# A nanobody on a receiver domain, substitution by substitution

The nanobody covers a helix and the neighbouring strand of a cyclic-phosphate processing Receiver domain-containing protein from the PVC group of bacteria. This surface offers exposed aromatic rings bordered by polar and charged side chains.

Target sequence: MKKILMLEDSEGRLMAFRNAVSHLPNLELVVWHDAFQMMKELPEHLPTASLISLDHDLMPQKGATADPGSGLDVAGFLVKQKPVCSVIVHTTNFEKGWAMINELSYAKWDVHRAAPAGMGESWVLDSWLPMARRLLGFDREG

Starting nanobody: QVQLVESGGGLVQAGGSLRLSCAASGSLVSRNNVGWYRQAPGKQRELVAAIFIDGIAEYADSVKGRFTLSRDNAKNTVYLQMNSLKPEDTAVYYCNVPRRGGYWGQGTQVTVSS

Modelled complex:
Amino acid sequence: MKKILMLEDSEGRLMAFRNAVSHLPNLELVVWHDAFQMMKELPEHLPTASLISLDHDLMPQKGATADPGSGLDVAGFLVKQKPVCSVIVHTTNFEKGWAMINELSYAKWDVHRAAPAGMGESWVLDSWLPMARRLLGFDREG
Amino acid sequence: QVQLVESGGGLVQAGGSLRLSCAASGSLVSRNNVGWYRQAPGKQRELVAAIFIDGIAEYADSVKGRFTLSRDNAKNTVYLQMNSLKPEDTAVYYCNVPRRGGYWGQGTQVTVSS
């Protein structure tokens, strides 16, 4: 079982992500909309994680009043952990995306970038999915 | 011991151009993400541009359209072309490679007179 741990709160992106990975065999996509909840649950998921994909900017969920945190908060948690898999930073937030990449790279995580571009969510199929497939080992490339 | 070296700073009139270079021995610049920061007197250091290992460059809104990053892997050098300079661009400019604890240059002064 391959497992992707994802921080993302956009319904449109999530639909695109689920569609993109739906044809991959034996894959679980675990999604958090809230950084602090993700950090709380990460210890139980990290030992079996195959890939992590992080946005930065989050909005409170409907009905919530608490700050959902950000991808930078999750990156701060991950830098205290032993690297276990590759990380994709998929945010459009230039300054914070750069900060996340720096922090993770300094902590020796294998970090990559696939950011939204073009119209709608086509970047998920055009950029993110080829990268994710390679990092998950579905391609025959060594 | 590897060092990053910025060069190309100087005094220029508003509306003018400068080209900064960030170079290192070895492959440090050609095999890593490279960021450019600037720090004006009394201000916090701010990220202005970054070029990623895949060749894509991104820019802060304050410089987008005026600054262009490029990478010459054969020379292990990153260039920051700064056009249409404004007095507000006056700062010490630093290049940064975040790998292995981060590498920083000594900075190069850019002064834009009105």

Numbering runs sequentially along each chain and follows no antibody scheme. All structures and outcomes here come from computed models of the complex, not from measurement.

At the start, the target's Trp98 touches binder residues Asn33, Leu47, Ala50, Phe52 and Pro98, and hydrogen-bonds to binder Tyr37. The binder's Glu58 forms a salt bridge with target Arg113. Each mutant is made from, and compared with, the best design so far, called the template.

## 1. G35I

G35I gives a predicted loss. Binder Gly35, in CDR1, only grazes target Trp98, and with isoleucine the model finds no reliable binding arrangement. A branched side chain may crowd the space that glycine leaves for the indole ring.

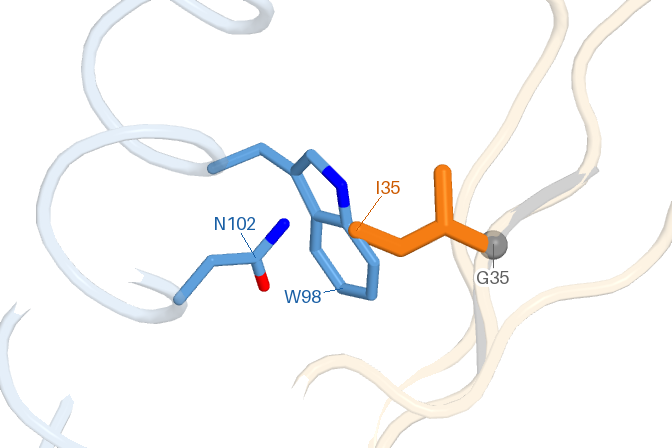
G35I overlaid on the template's pose near target Trp98 and Asn102, with the old residue gray, the new one orange and the target blue. The close-ups each come from a single predicted structure, whose polar contacts are dashed; only those that persist from model to model count as bonds in the text.

## 2. N33W and N96W

The N33W, N96W mutant ranks worse. In the template, binder Asn33 rests against target Trp98, while Asn96 in CDR3 brushes target Trp98 and Asn102. The mutant cannot be placed with confidence. Two large rings may overfill this region, though either alone could be responsible.

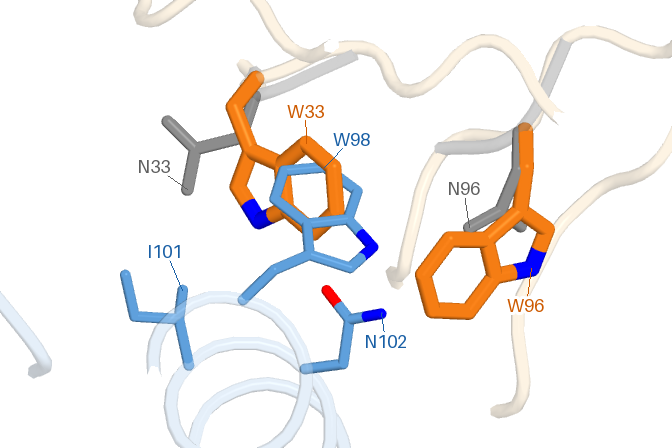
N33W and N96W overlaid on the template's pose, with target Trp98, Ile101 and Asn102.

## 3. P98L

P98L leaves the ranking about level. The binder's Pro98, in CDR3, sits against target Trp98 and Asn102, whereas leucine hardly reaches either. These contacts do not explain why the looser fit is tolerated.

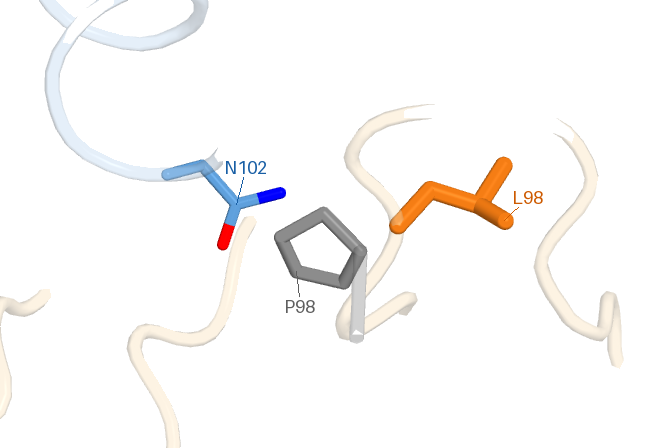
P98L beside target Asn102, with the template overlaid on the mutant's pose.

## 4. N33L and G35S

Together, N33L and G35S underperform in silico. Both CDR1 positions lie next to target Trp98, and the mutant has no dependable pose. Leucine removes a polar amide and serine adds a side chain where there was none, but their effects cannot be separated.

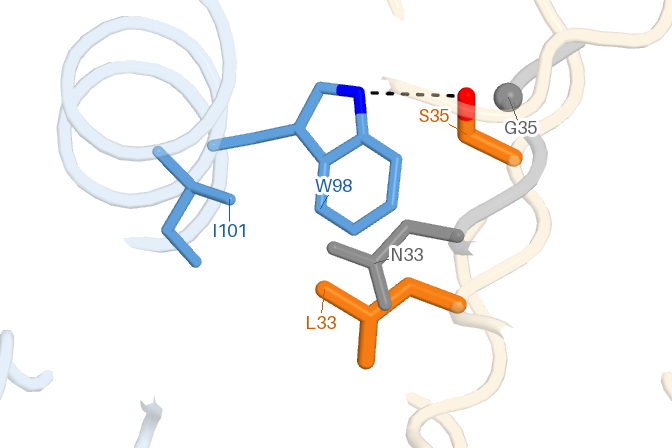
N33L and G35S with target Trp98 and Ile101.

## 5. G35K

G35K ranks below the template. Glycine's light touch on target Trp98 gives way to an uncertain placement of the whole binder. Lysine and isoleucine differ greatly in chemistry, so their shared result suggests a lack of room.

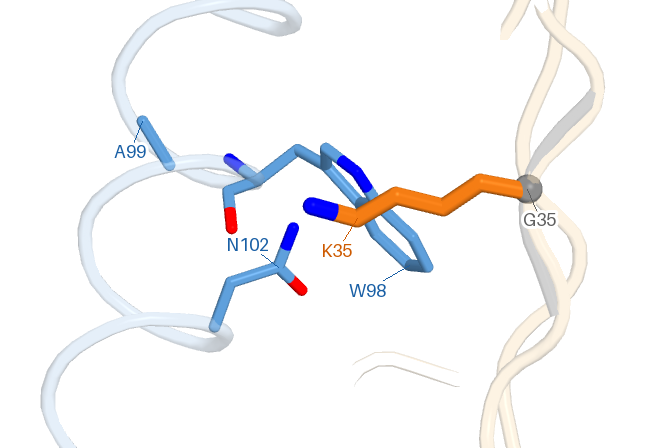
G35K overlaid on the template's pose, with target Trp98, Ala99 and Asn102.

## 6. F52W

F52W is about neutral in silico. In CDR2, both phenylalanine and tryptophan lie against target Trp98, Ile101 and Arg113. A flat aromatic face suits these nonpolar groups and the arginine alike, and the larger ring finds no new partner.

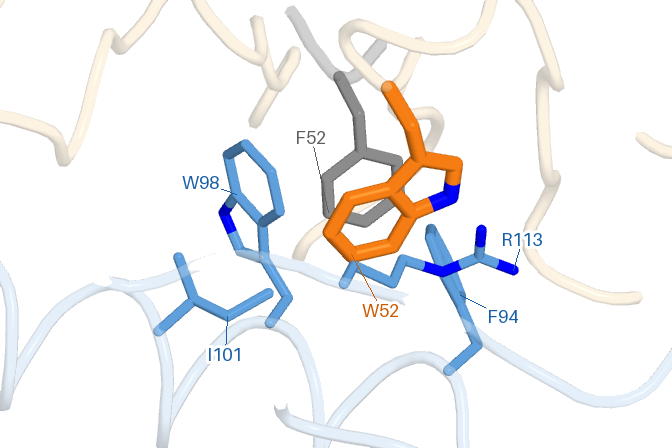
F52W with target Phe94, Trp98, Ile101 and Arg113.

## 7. P98F

P98F brings a predicted loss. Proline fits against target Trp98 and Asn102, but phenylalanine leaves the complex without a trustworthy pose. Since leucine is tolerated, the likelier problem is the large, rigid ring rather than the removal of proline.

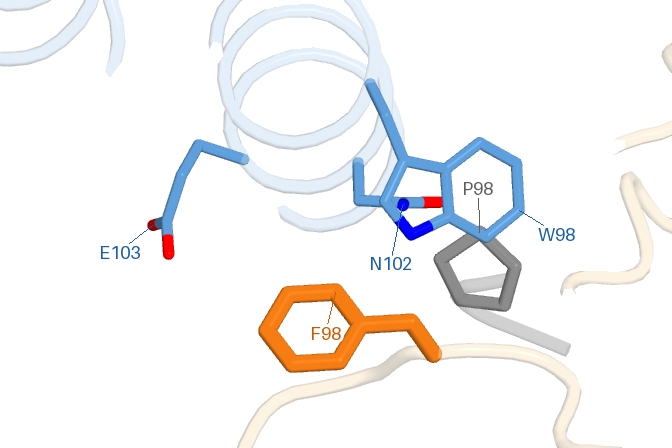
P98F with target Trp98, Asn102 and Glu103.

## 8. R100Q

R100Q ranks better and becomes the template. Binder Arg100, in CDR3, has no stable partner on the target, and glutamine just skims target Tyr106. So light a contact explains little. Removing a positive charge near target Lys108 may help, but this is an inference.

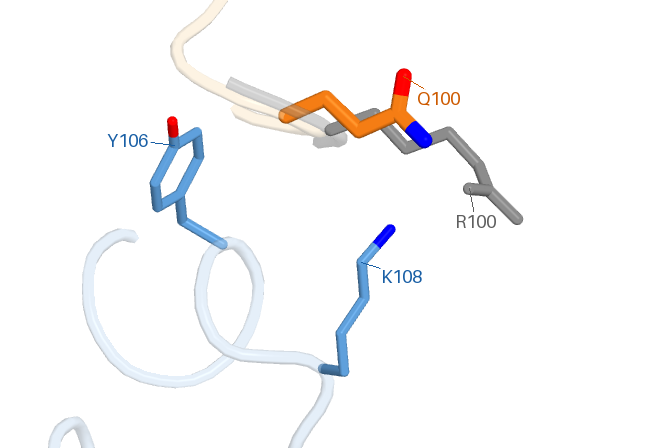
R100Q with target Tyr106 and Lys108.

## 9. N33H and P98A

The N33H, P98A mutant outperforms the template in silico, and both substitutions are carried forward. Binder His33 keeps asparagine's contact with target Trp98, adds Ile101, and hydrogen-bonds to the backbone of Val111. An imidazole can both pack and hydrogen-bond, which suits this spot between helix and strand. Binder Ala98 retains target Asn102 but loses proline's packing on Trp98. The contacts point toward histidine, although this mutant does not isolate it.

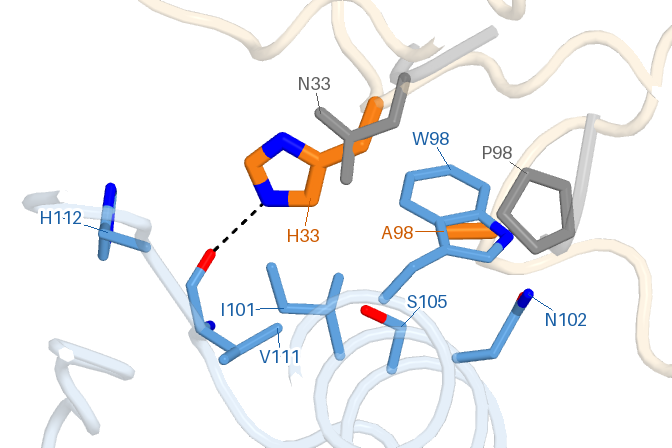
N33H and P98A with target Trp98, Ile101, Asn102, Ser105, Val111 and His112.

## 10. Y59K and R99H

Y59K with R99H ranks worse. Binder position 59, in CDR2, only grazes target Phe94 as either residue. In CDR3, Arg99 leans on target Ser105, while the shorter histidine merely brushes Ser105 and Tyr106. New packing of binder Tyr37 on target Trp98, and of binder Gln100 on target Lys108, does not compensate. Losing arginine's reach is a possible cause, but lysine may also contribute.

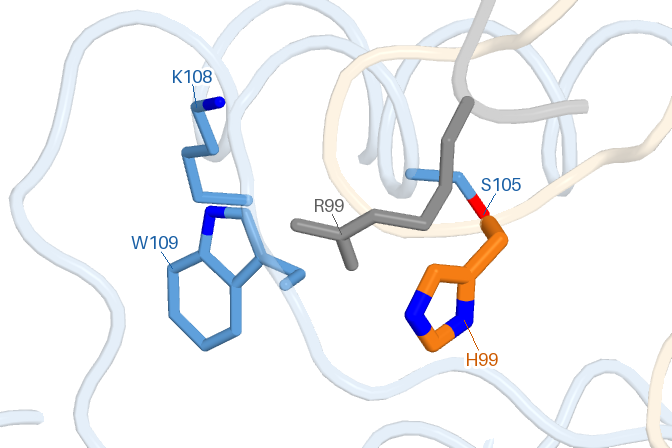
R99H with target Ser105, Lys108 and Trp109.

## 11. A50F and R99H

A50F with R99H produces a large predicted loss. Binder Ala50, in CDR2, contacts target Phe94 and Trp98, and phenylalanine extends this to Ile101 and Arg113. Binder position 99 shifts from target Ser105 to Tyr106.

Meanwhile, binder Phe52 loses target Trp98, and binder His33 trades its hydrogen bond with the Val111 backbone for one with target Ser105. The new ring may displace its neighbours, though R99H cannot be excluded. A residue can touch more of the target while the design as a whole ranks lower.

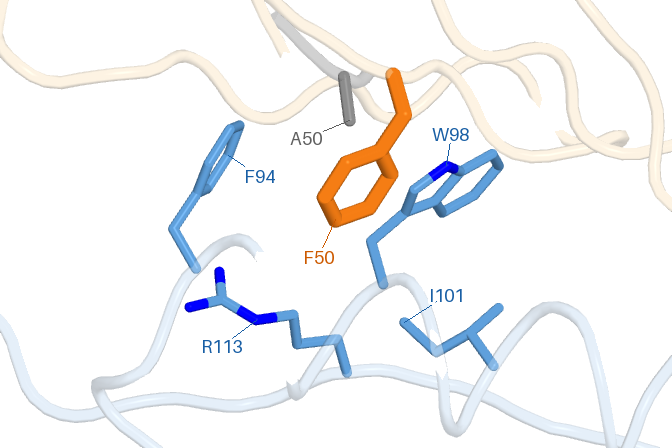
A50F with target Phe94, Trp98, Ile101 and Arg113.

## 12. G35K and N96D

Combining G35K and N96D ranks far worse. Binder Gly35 and Asn96 both lightly touch target Trp98, with Asn96 also near Asn102, and the mutant yields no reliable pose. Opposite charges could in principle pair, but there is no sign that aspartate makes lysine acceptable here.

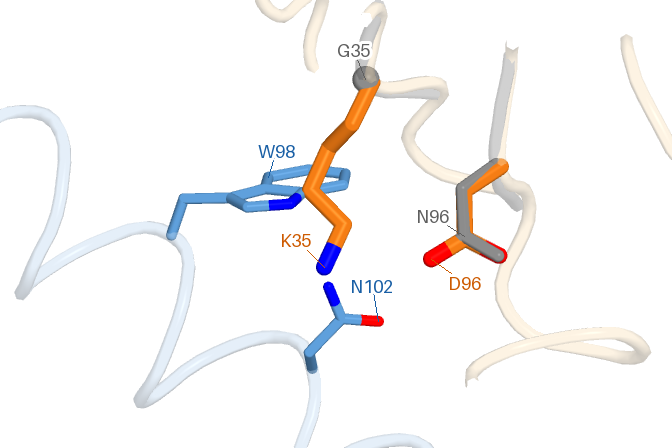
G35K and N96D overlaid on the template's pose, with target Trp98 and Asn102.

## 13. E58G

E58G underperforms in silico. Binder Glu58, in CDR2, packs against target Phe94 and pairs with Arg113, while glycine keeps only a faint touch on Phe94. Binder Asp54 takes over the salt bridge, and binder Tyr37 and Phe52 gain packing on target Trp98 and Phe94, respectively. However, binder His33 loses its backbone hydrogen bond and Ala60 leaves Phe94. Glutamate probably helps position the binder as well as supplying charge.

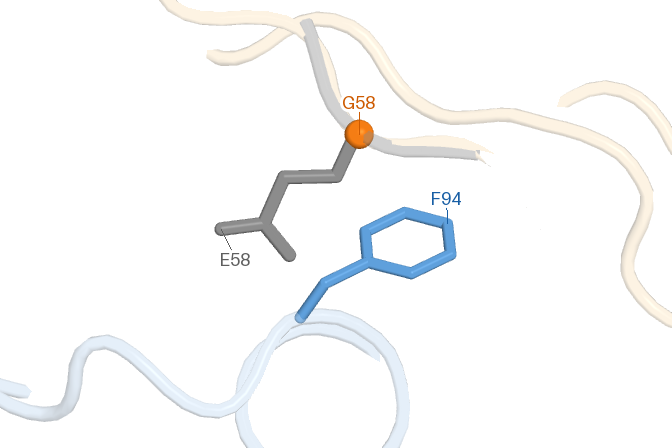
E58G beside target Phe94, with the template overlaid on the mutant's pose.

## 14. I53R

I53R gives a predicted gain and joins the template. Binder Ile53, in CDR2, makes no lasting target contact, whereas arginine forms a salt bridge with target Asp110 and a hydrogen bond to His112. Next door, binder Asp54 now packs against and hydrogen-bonds to His112, and also bonds to the target's Arg113 backbone. Binder Ala60 loses target Phe94. The long, charged side chain appears to anchor the loop along the target's strand.

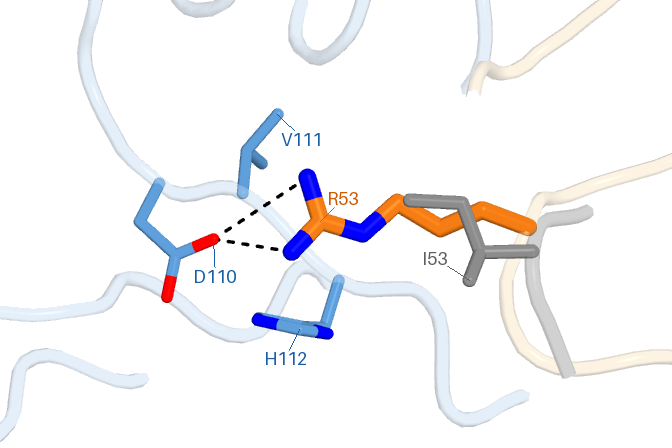
I53R with target Asp110, Val111 and His112.

## 15. A98P

A98P, which restores the starting residue, ranks better and is kept. In this template binder Ala98 contacts both target Trp98 and Asn102, as does proline, so the partners do not explain the gain. Proline may stiffen CDR3 or fit more snugly. The result also suggests that histidine drove the gain in mutant 9, although the background has since changed.

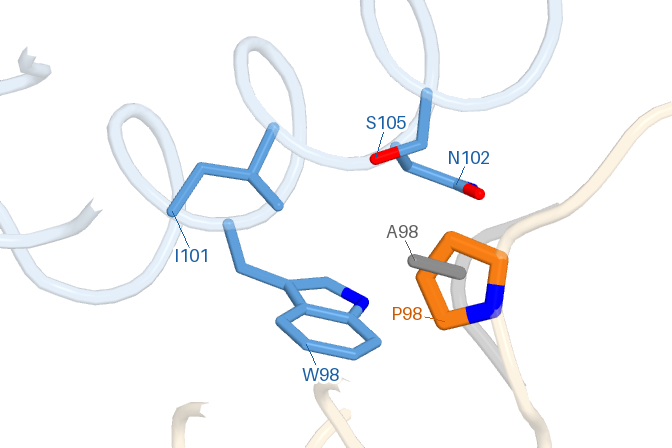
A98P with target Trp98, Ile101, Asn102 and Ser105.

## 16. Y59N

Y59N makes no clear difference to the ranking, and the template stands. Tyrosine and asparagine both sit at the fringe of target Phe94. Binder Phe52 and Ala60 gain packing on that ring without evident benefit, and the tyrosine appears to contribute little.

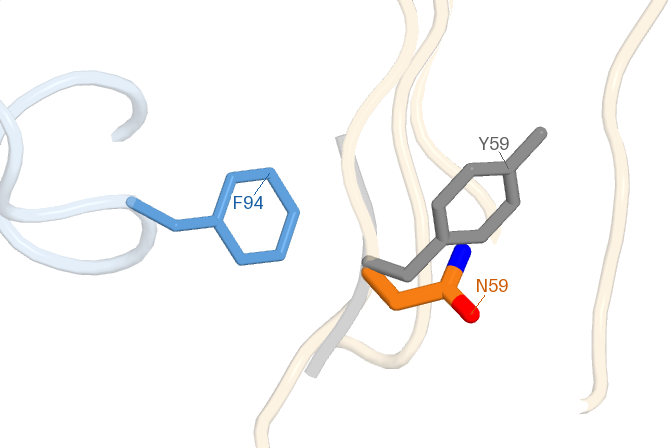
Y59N beside target Phe94.

## What this target wants from a binder

The best design is mutant 15, which carries N33H, I53R and R100Q. It ranks far better than the start, and its interface is predicted with confidence.

Final nanobody: QVQLVESGGGLVQAGGSLRLSCAASGSLVSRNHVGWYRQAPGKQRELVAAIFRDGIAEYADSVKGRFTLSRDNAKNTVYLQMNSLKPEDTAVYYCNVPRQGGYWGQGTQVTVSS

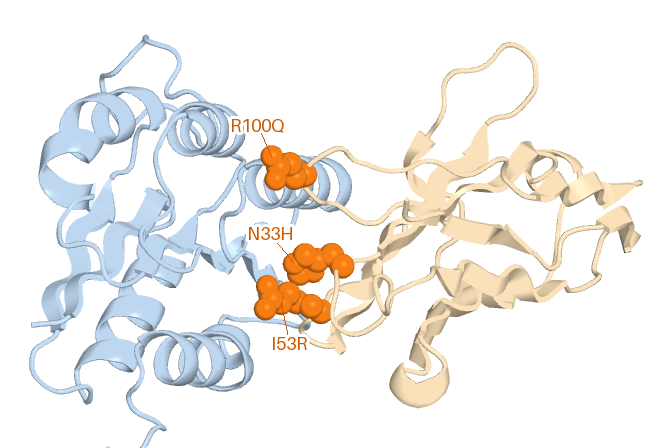
The final complex, with the target pale blue, the binder pale orange and side chains that differ from the start as orange spheres.

The predictions favor a close fit around target Trp98 and Phe94. Binder Leu47 and a small Ala50 contact both rings, and Tyr37 hydrogen-bonds to Trp98. An aromatic residue at binder position 52, phenylalanine or tryptophan, spans target Trp98, Ile101 and Arg113. At binder position 98, compact proline is preferred to alanine against target Trp98 and Asn102.

Along the target's strand and adjoining loops, the models favor matched polar partners. Binder His33 bonds to the Val111 backbone, Arg53 pairs with Asp110, Asp54 bonds to His112 and the Arg113 backbone, and Glu58 pairs with the Arg113 side chain. Packing of binder Asp54 on target Met131, and of binder Ile56 on target Arg113 and Ala114, completes this edge. At the rim, glutamine ranks above arginine at binder position 100.

The predictions disfavor bulk at binder position 35, phenylalanine at 98 and removal of the Glu58 side chain. Large rings at 33, 50 and 96, and histidine at 99, also call for caution, though they appear only in combined substitutions. Overall, the models reward leaving room for the target's tryptophan while extending polar contacts along the neighbouring strand.